Designing an antibody Fv against a DUF4326 domain-containing protein

The target is a DUF4326 domain-containing protein: MPKRIHRKTRYTKLPEGAVLVTRGSRWGNPFRLVEHGGEYTREESIRLYREYIIKKIREEPERYDLSLLRGKDLACSCKLEELCHGDVLLELANGPAFA

The starting binder, with heavy (H:) and light (L:) chains each numbered sequentially, is: VH: DVKLVESGGGLVKPGGSLKLSCAASGFPINTPRMSWVRQTPEKRLEWVAIIEGPIQMAYYSDSVKGRFTISRDNAKNTLYLQMSSLKSEDTAMYYCTRKMRINTDVKDSMYWGQGTSVTVSS VL: DIQMTQSPASLSASVGETVTITCRASGNDKKRIAWYQQKQGKSPQLLVYNYKNSADGVPSRFSGSGSGTQYSLKINSLQPEDFGSYYCQHVEWKRTTFGGGTKLEIK

Backbone model:
């Protein structure tokens, strides 16, 4: 089962085939948390990210192609015990509701 | 100090258009969630539209969806409401509002402008 | 959509009395419940957020409470400046809903 990977530093080697979904990538979460200088709680940020990324997939399907993520581990900077936009991407790319 | 000043209201015939402006000061308009709320002649408060801070992702009440567009101009620090296909039931005082967040224990509060009046009448 | 049923629609009271205004919400997220005061000719001003927390500068005679889907604003020992309209609000993460309002008038 594809899983989320905690990438502690930018220099951490990733397993072969893992995809970065960090803030610098097309998959990044623009809803910055209060603890990082934004205006969103974690719950709000993730709920908004779901709406946002579904819209992006619809509007720009070649750039936001979920097949690029299907079956792959997703690397982000969030701790594994915390909810993260990477969890939304895992669900959308690998879930039966996606089909 | 946070300040919101609405303008652009007026009298317009049914089917017409208006563009409301909200000049913001004391904060960058692209960081908080911004919204428009209207107060009808019957004194009911109705939300109209919400726009998220970091991007142009907006939500509309069912009564205005397809007719109104919320937007912002970061360079002018100004929020807009483009209204078209206006109906008599759109007659209201229109308020620009800002939502405030402090941390994960967020205050759900709104800073309100003074409003701009829109009258839709033959 | 969350509905907010506010009661009473109007209320007459004397200075010094204690009054209670209520709202029933169809959803139960206490963190998203707020109360506003609107004086004639002015925009609404926040009184209570998170259903129970007083906003900065709000007199202690105003208090909010809630149980289940029922929420209340209590005004102890009414003062002349307290007369006006009151609104409850439920804020969802991508929309907001207001109660119908309560006009508080001097008896």
């Amino acid at each position: 089962m594809p899983k989320r990977i905690h990438r502690k530093t930018r220099y951490t080697k990733l397993p072969e085939g893992a995809v970065l979904v960090t803030r610098g990538s097309r998959w990044g979460n623009p809803f910055r948390l209060v603890e990082h200088g934004g205006e969103y709680t974690r719950e709000e940020s993730i709920r908004l990210y779901r709406e946002y990324i579904i819209k992006k997939i619809r509007e720009e399907p070649e750039r936001y192609d979920l097949s690029l993520l299907r079956g792959k581990d997703l690397a982000c900077s969030c701790k594994l015990e915390e909810l993260c936009h990477g969890d939304v991407l895992l669900e959308l790319a690998n879930g039966p509701a996606f089909a | 100090d946070v300040k919101l000043v609405e303008s652009g209201g007026g009298l317009v015939k049914p089917g017409g258009s208006l563009k409301l402006s909200c000049a913001a000061s004391g904060f960058p308009i692209n960081t908080p969630r911004m919204s428009w709320v209207r107060q009808t002649p019957e004194k009911r408060l109705e939300w109209v539209a919400i726009i998220e801070g970091p991007i142009q992702m907006a939500y509309y009440s069912d009564s205005v969806k397809g007719r109104f567009t919320i937007s912002r101009d970061n360079a002018k620090n100004t929020l807009y409401l483009q209204m078209s296909s206006l109906k008599s039931e759109d007659t209201a005082m229109y308020y620009c509002t800002r939502k405030m967040r402090i941390n994960t224990d967020v205050k759900d509060s709104m800073y309100w402008g003074q409003g701009t009046s829109v009258t839709v009448s033959s | 959509d969350i509905q907010m049923t506010q009661s009473p629609a109007s209320l007459s009271a004397s200075v010094g009395e204690t009054v209670t205004i209520t709202c029933r919400a169809s959803g139960n997220d206490k963190k998203r419940i707020a109360w506003y005061q609107q004086k004639q000719g002015k925009s609404p001003q926040l009184l209570v957020y998170n259903y129970k927390n007083s906003a900065d500068g709000v007199p202690s005679r105003f208090s909010g409470s809630g149980s289940g889907t029922q929420y209340s604003l209590k005004i102890n020992s009414l003062q002349p400046e307290d007369f006006g309209s009151y609104y409850c609000q439920h804020v969802e993460w991508k929309r907001t809903t207001f109660g119908g309002g309560t006009k508080l008038e001097i008896k």

Nothing here is measured; every structure and every change in binding is a model's prediction.

Problem. The starting design, our current lead, has no reliable pose on the target, so its contacts are unknown. Does the substitution H:Arg98Leu in CDR-H3 cost us any predicted binding?

Solution. Yes, predicted binding drops. The variant also lacks a reliable pose, so no contact explains why.

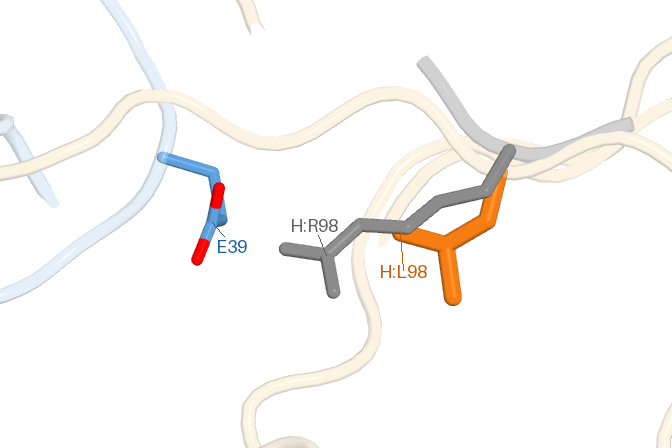
H:Arg98Leu is shown with target Glu39, with the old side chain gray, the new one orange and the target blue. In every panel, a dashed line is a polar contact in that particular model; the discussion ignores those that don't recur across predictions.

Problem. What would you expect from H:Gly53Lys, which adds a long, positive side chain to CDR-H2?

Solution. Expect weaker binding. The model still cannot place the binder, leaving the cause open.

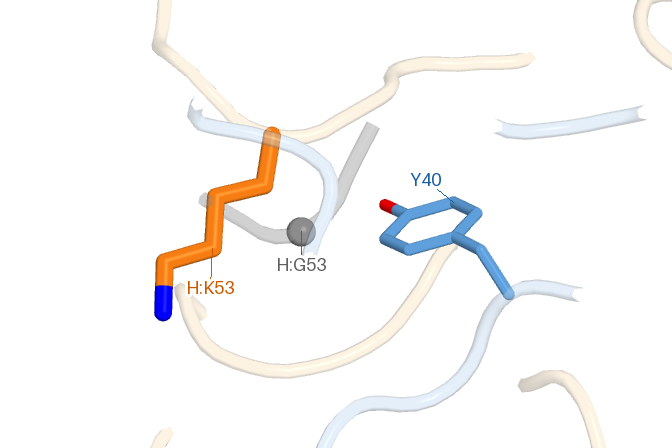
H:Gly53Lys is shown with target Tyr40.

Problem. Is a variant with H:Arg33Trp in CDR-H1 and H:Tyr59Lys in CDR-H2 predicted to bind more tightly than the current lead?

Solution. No, predicted binding is weaker. The pose stays uncertain, and neither substitution can be singled out.

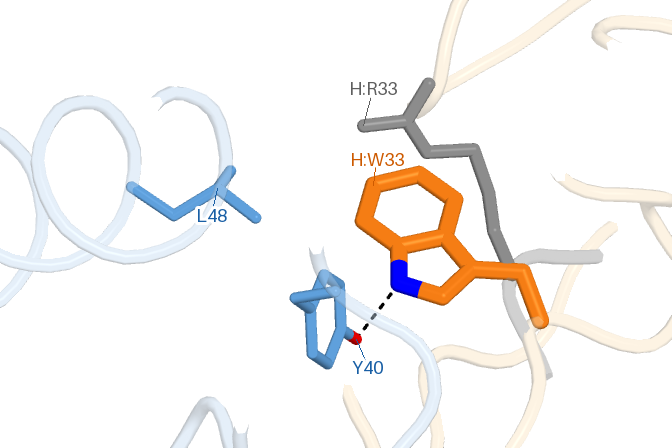
H:Arg33Trp is shown with target Tyr40 and Leu48.

Problem. Do H:Thr31Gln in CDR-H1 and H:Pro54Thr in CDR-H2 together cost any modelled binding?

Solution. Yes, modelled binding falls, again with no dependable interface to interpret.

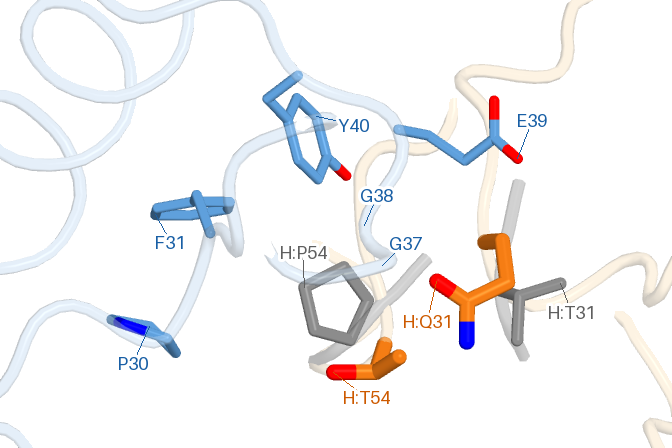
H:Thr31Gln and H:Pro54Thr are shown with target Pro30, Phe31 and Gly37 through Tyr40.

Problem. What would you expect from H:Ile55Thr, which puts a smaller, more polar branched residue in CDR-H2?

Solution. Expect stronger binding; this variant becomes the current lead. A credible pose emerges, with H:Thr55 against target Pro30, Phe31 and Tyr52. Threonine may fit among these rings where isoleucine is too bulky.

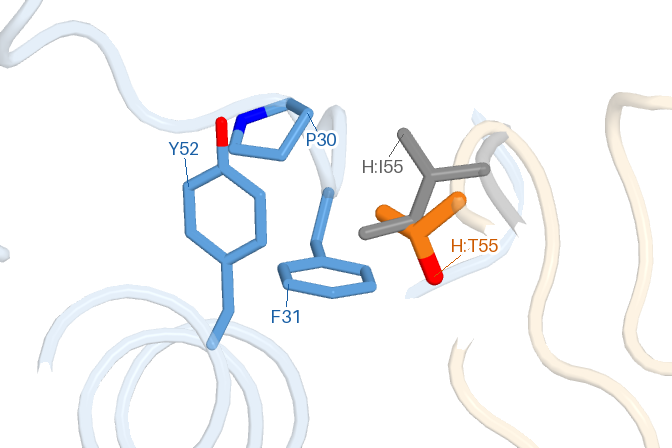
H:Ile55Thr is shown with target Pro30, Phe31 and Tyr52.

Problem. H:Arg33 grazes target Tyr40, while H:Tyr59 rests against and hydrogen-bonds to target Glu51. Do H:Arg33Pro and H:Tyr59Leu together tighten predicted binding?

Solution. No, predicted binding is far weaker. The pose becomes unreliable. Leucine cannot make the hydrogen bond and proline may distort CDR-H1, so either could be responsible.

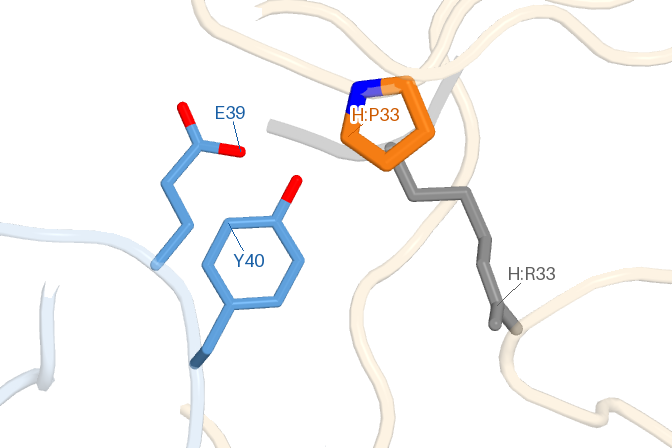
H:Arg33Pro is shown with target Glu39 and Tyr40.

Problem. L:Trp93 in CDR-L3 lies against Arg47, Leu48 and Glu51 on a target helix. Does L:Trp93Pro cost any computed binding?

Solution. Yes, computed binding declines. The binder no longer settles into a clear pose, perhaps because proline gives up the packing and constrains the loop's backbone.

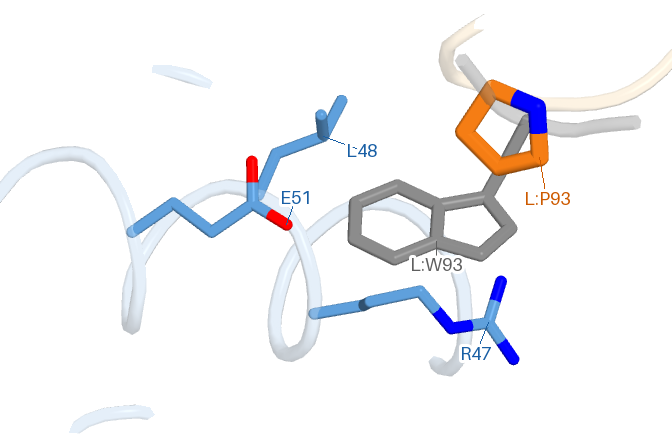
L:Trp93Pro is shown with target Arg47, Leu48 and Glu51.

Problem. H:Glu52 in CDR-H2 hydrogen-bonds to target Tyr40 and touches target Leu48. What would you expect from H:Glu52Leu?

Solution. Expect much stronger binding; the substitution is carried forward. H:Leu52 gives up the hydrogen bond but stays against target Leu48, a greasy neighbor that probably suits leucine better than a carboxylate. H:Arg33 now lies against target Tyr40, hydrogen-bonds to the target's Glu39 backbone and forms a salt bridge with its Glu44, although H:Pro54 and H:Tyr59 lose some packing.

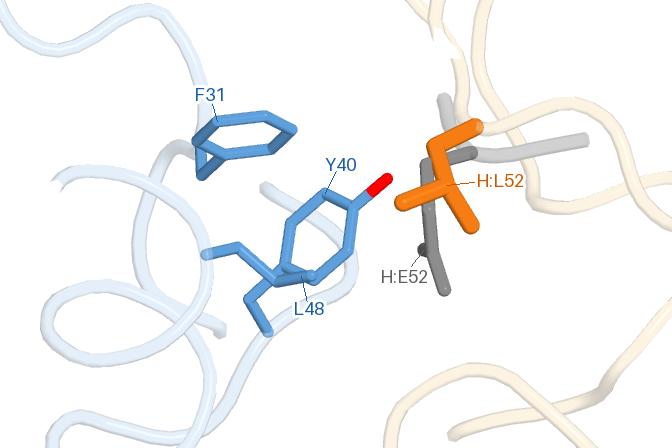
H:Glu52Leu is shown with target Phe31, Tyr40 and Leu48.

Problem. H:Met57 in CDR-H2 touches target Glu51 and Tyr52, and H:Arg101 in CDR-H3 touches target Val34 and Glu39. Is a variant with H:Met57Leu and H:Arg101Ala predicted to bind more tightly?

Solution. No, predicted binding is weaker. H:Leu57 keeps only target Tyr52, and H:Ala101 only target Glu39. Both shorter side chains seem to lack reach, though this round cannot divide the blame.

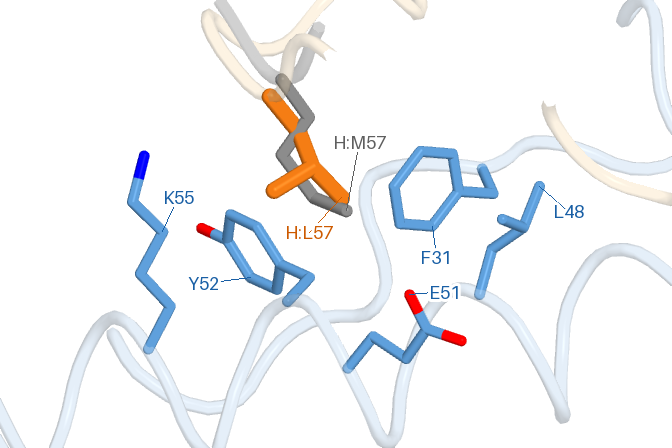
H:Met57Leu is shown with target Phe31, Leu48, Glu51, Tyr52 and Lys55.

Problem. The current lead still has H:Met57 against target Glu51 and Tyr52. Does H:Met57Lys cost any modelled binding?

Solution. Yes, modelled binding falls sharply, and no trustworthy pose remains. Although lysine could in principle pair with the glutamate, the spot beside the tyrosine ring probably prefers an uncharged, hydrophobic side chain.

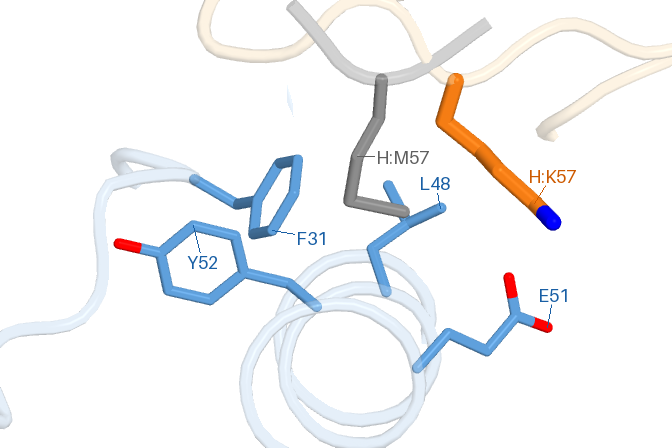
H:Met57Lys is shown with target Phe31, Leu48, Glu51 and Tyr52.

Problem. H:Met100 in CDR-H3 makes no lasting contact, and L:Trp93 now rests on target Glu44 and Arg47. What would you expect from H:Met100Lys with L:Trp93Val?

Solution. Expect stronger binding; both join the current lead. L:Val93 nestles against target Tyr40, Glu44 and Leu48, while H:Lys100 just brushes target Glu39. L:Lys94 reaches target Leu48 but also nears the like charge of target Arg47. H:Arg33 trades its backbone hydrogen bond and its bridge to target Glu44 for a salt bridge with target Glu39, which H:Arg98 loses. Valine may fit more snugly, and lysine may suit the acidic surroundings, but neither is tested alone.

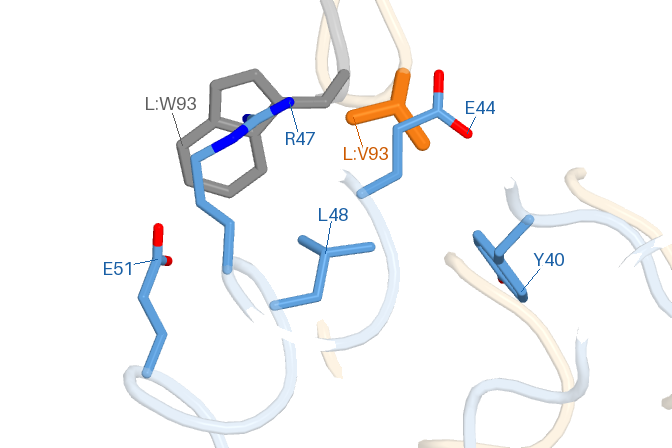
L:Trp93Val is shown with target Tyr40, Glu44, Arg47, Leu48 and Glu51.

Problem. H:Leu52 now sits against target Phe31 and Leu48. Is the H:Leu52Gln variant predicted to bind more tightly than the current lead?

Solution. No, predicted binding is much weaker. Glutamine hydrogen-bonds to target Tyr40 and keeps target Leu48 but loses target Phe31, while L:Val93 and L:Lys94 shed some packing. Glutamate and glutamine both make this bond and both trail leucine, suggesting that hydrophobic contact matters more here.

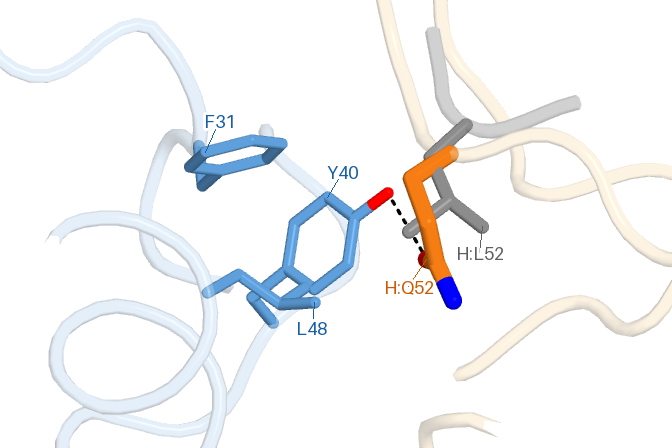
H:Leu52Gln is shown with target Phe31, Tyr40 and Leu48.

Problem. H:Tyr59 hydrogen-bonds to target Glu51, and L:Val93 touches target Tyr40, Glu44 and Leu48. Do H:Tyr59Trp and L:Val93Ser together cost any computed binding?

Solution. Yes, the computed loss is large. H:Trp59 only skims target Leu48 and Glu51, without the hydrogen bond. L:Ser93 hydrogen-bonds to target Glu44 and Arg47 but leaves target Tyr40 and Leu48. The new polar bonds apparently cannot repay what the two positions give up.

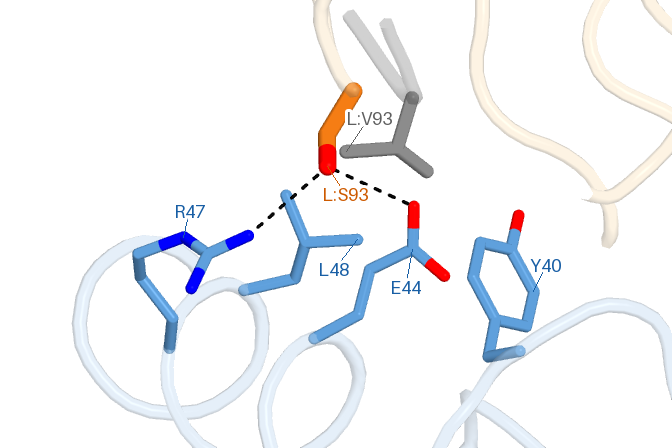
L:Val93Ser is shown with target Tyr40, Glu44, Arg47 and Leu48.

Problem. H:Gly53 makes a backbone hydrogen bond to target Tyr40. What would you expect from H:Gly53Pro?

Solution. Expect roughly unchanged binding; the current lead stays. The backbone bond survives, L:Glu92 gains a salt bridge with target Arg47, and H:Tyr59 settles against target Glu51. Lost packing by H:Arg33 and H:Met57 may offset these gains.

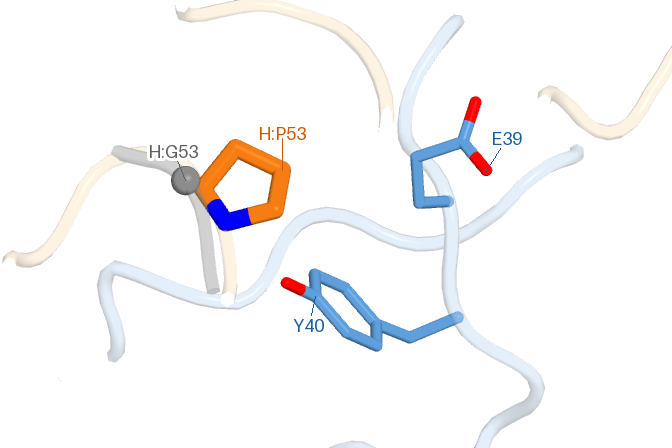
H:Gly53Pro is shown with target Glu39 and Tyr40.

Problem. H:Thr55 touches target Pro30, Phe31 and Tyr52. Is the H:Thr55Ser variant predicted to bind more tightly?

Solution. No, predicted binding is weaker. Serine, one methyl group smaller, keeps the first two contacts but loses target Tyr52. Since isoleucine also fares worse, threonine's intermediate size seems to suit this spot.

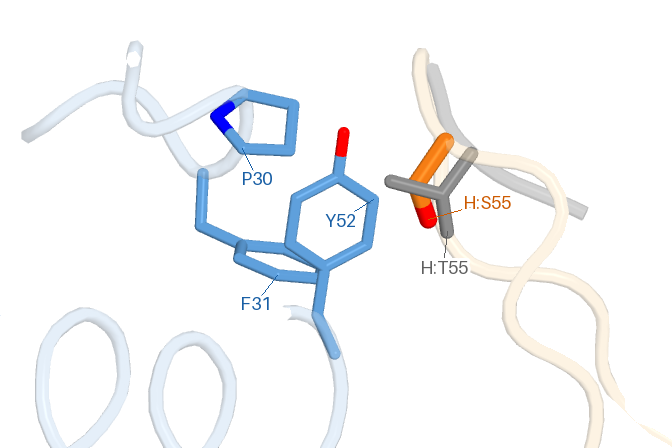
H:Thr55Ser is shown with target Pro30, Phe31 and Tyr52.

Problem. H:Arg101 touches target Val34, makes a backbone hydrogen bond with target Glu39 and forms a salt bridge with target Glu44. Does H:Arg101Glu cost any modelled binding?

Solution. Yes, modelled binding drops steeply. H:Glu101 holds no consistent contact, although neighboring H:Ile102 now touches target Glu39. The two target glutamates probably repel the new negative charge.

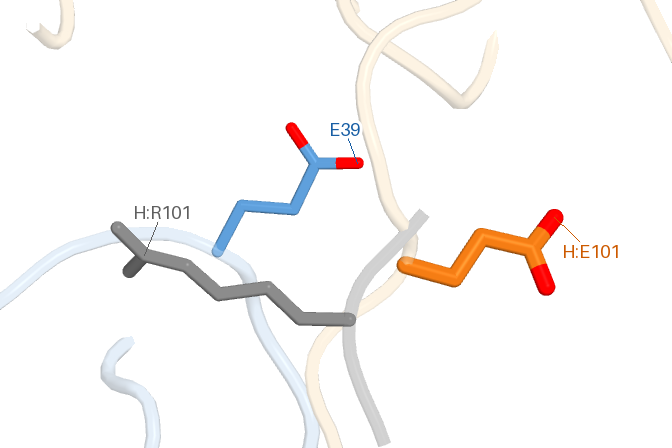
H:Arg101Glu is shown with target Glu39, with the old binder overlaid on the new pose.

Problem. H:Gly53 has its backbone bond to target Tyr40, while H:Gln56, also in CDR-H2, has no regular target partner. What would you expect from H:Gly53Pro with H:Gln56Asp?

Solution. Expect stronger binding; both are kept. The backbone bond persists, H:Arg101 adds packing against target Glu39, L:Glu92 bridges to target Arg47 and L:Lys94 meets target Glu51, while H:Arg33 leaves target Tyr40. Proline alone changes little in this same lead, so aspartate appears to make the difference, at least alongside proline. H:Asp56 has no stable target contact to explain this, and may act through loop shape.

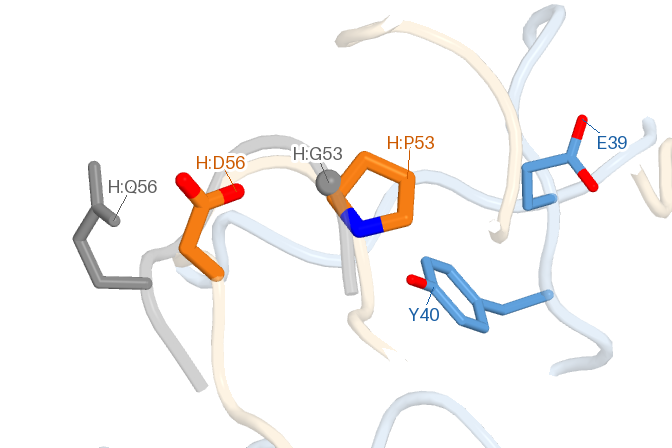
H:Gly53Pro and H:Gln56Asp are shown with target Glu39 and Tyr40.

The best design overall carries H:Glu52Leu, H:Gly53Pro, H:Ile55Thr, H:Gln56Asp, H:Met100Lys and L:Trp93Val. Its interface is modelled with confidence, and it is predicted to bind far better than the start.

Its sequence is: VH: DVKLVESGGGLVKPGGSLKLSCAASGFPINTPRMSWVRQTPEKRLEWVAIILPPTDMAYYSDSVKGRFTISRDNAKNTLYLQMSSLKSEDTAMYYCTRKKRINTDVKDSMYWGQGTSVTVSS VL: DIQMTQSPASLSASVGETVTITCRASGNDKKRIAWYQQKQGKSPQLLVYNYKNSADGVPSRFSGSGSGTQYSLKINSLQPEDFGSYYCQHVEVKRTTFGGGTKLEIK

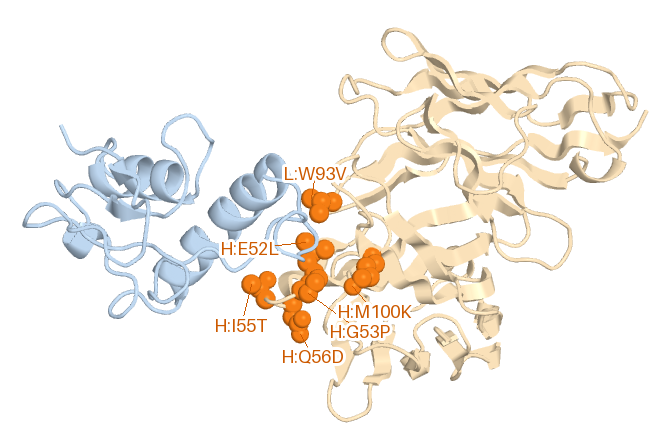
The final complex is shown with the target pale blue, the binder pale orange and side chains that differ from the start as orange spheres.

Against this target, the predictions favor well-fitted nonpolar contact with its Pro30, Phe31, Leu48 and Tyr52. CDR-H2 supplies much of it through hydrophobic H:Leu52 and H:Pro54, small, branched H:Thr55 and long, uncharged H:Met57. Compact L:Val93 covers target Tyr40 and Leu48, while H:Pro53 holds a backbone bond to that tyrosine.

Around this patch, they favor complementary charges and hydrogen bonds: H:Arg33, H:Arg101 and L:Arg32 for target Glu39 and Glu44, H:Tyr59 and L:Lys94 for target Glu51, and L:Glu92 for target Arg47.

They disfavor glutamate or glutamine at H:52, isoleucine or serine at H:55, lysine at H:57, negative charge at H:101 and proline at L:93. Replacing H:Tyr59 or H:Arg33, or putting serine at L:93, also looks risky, though that evidence comes only from paired substitutions.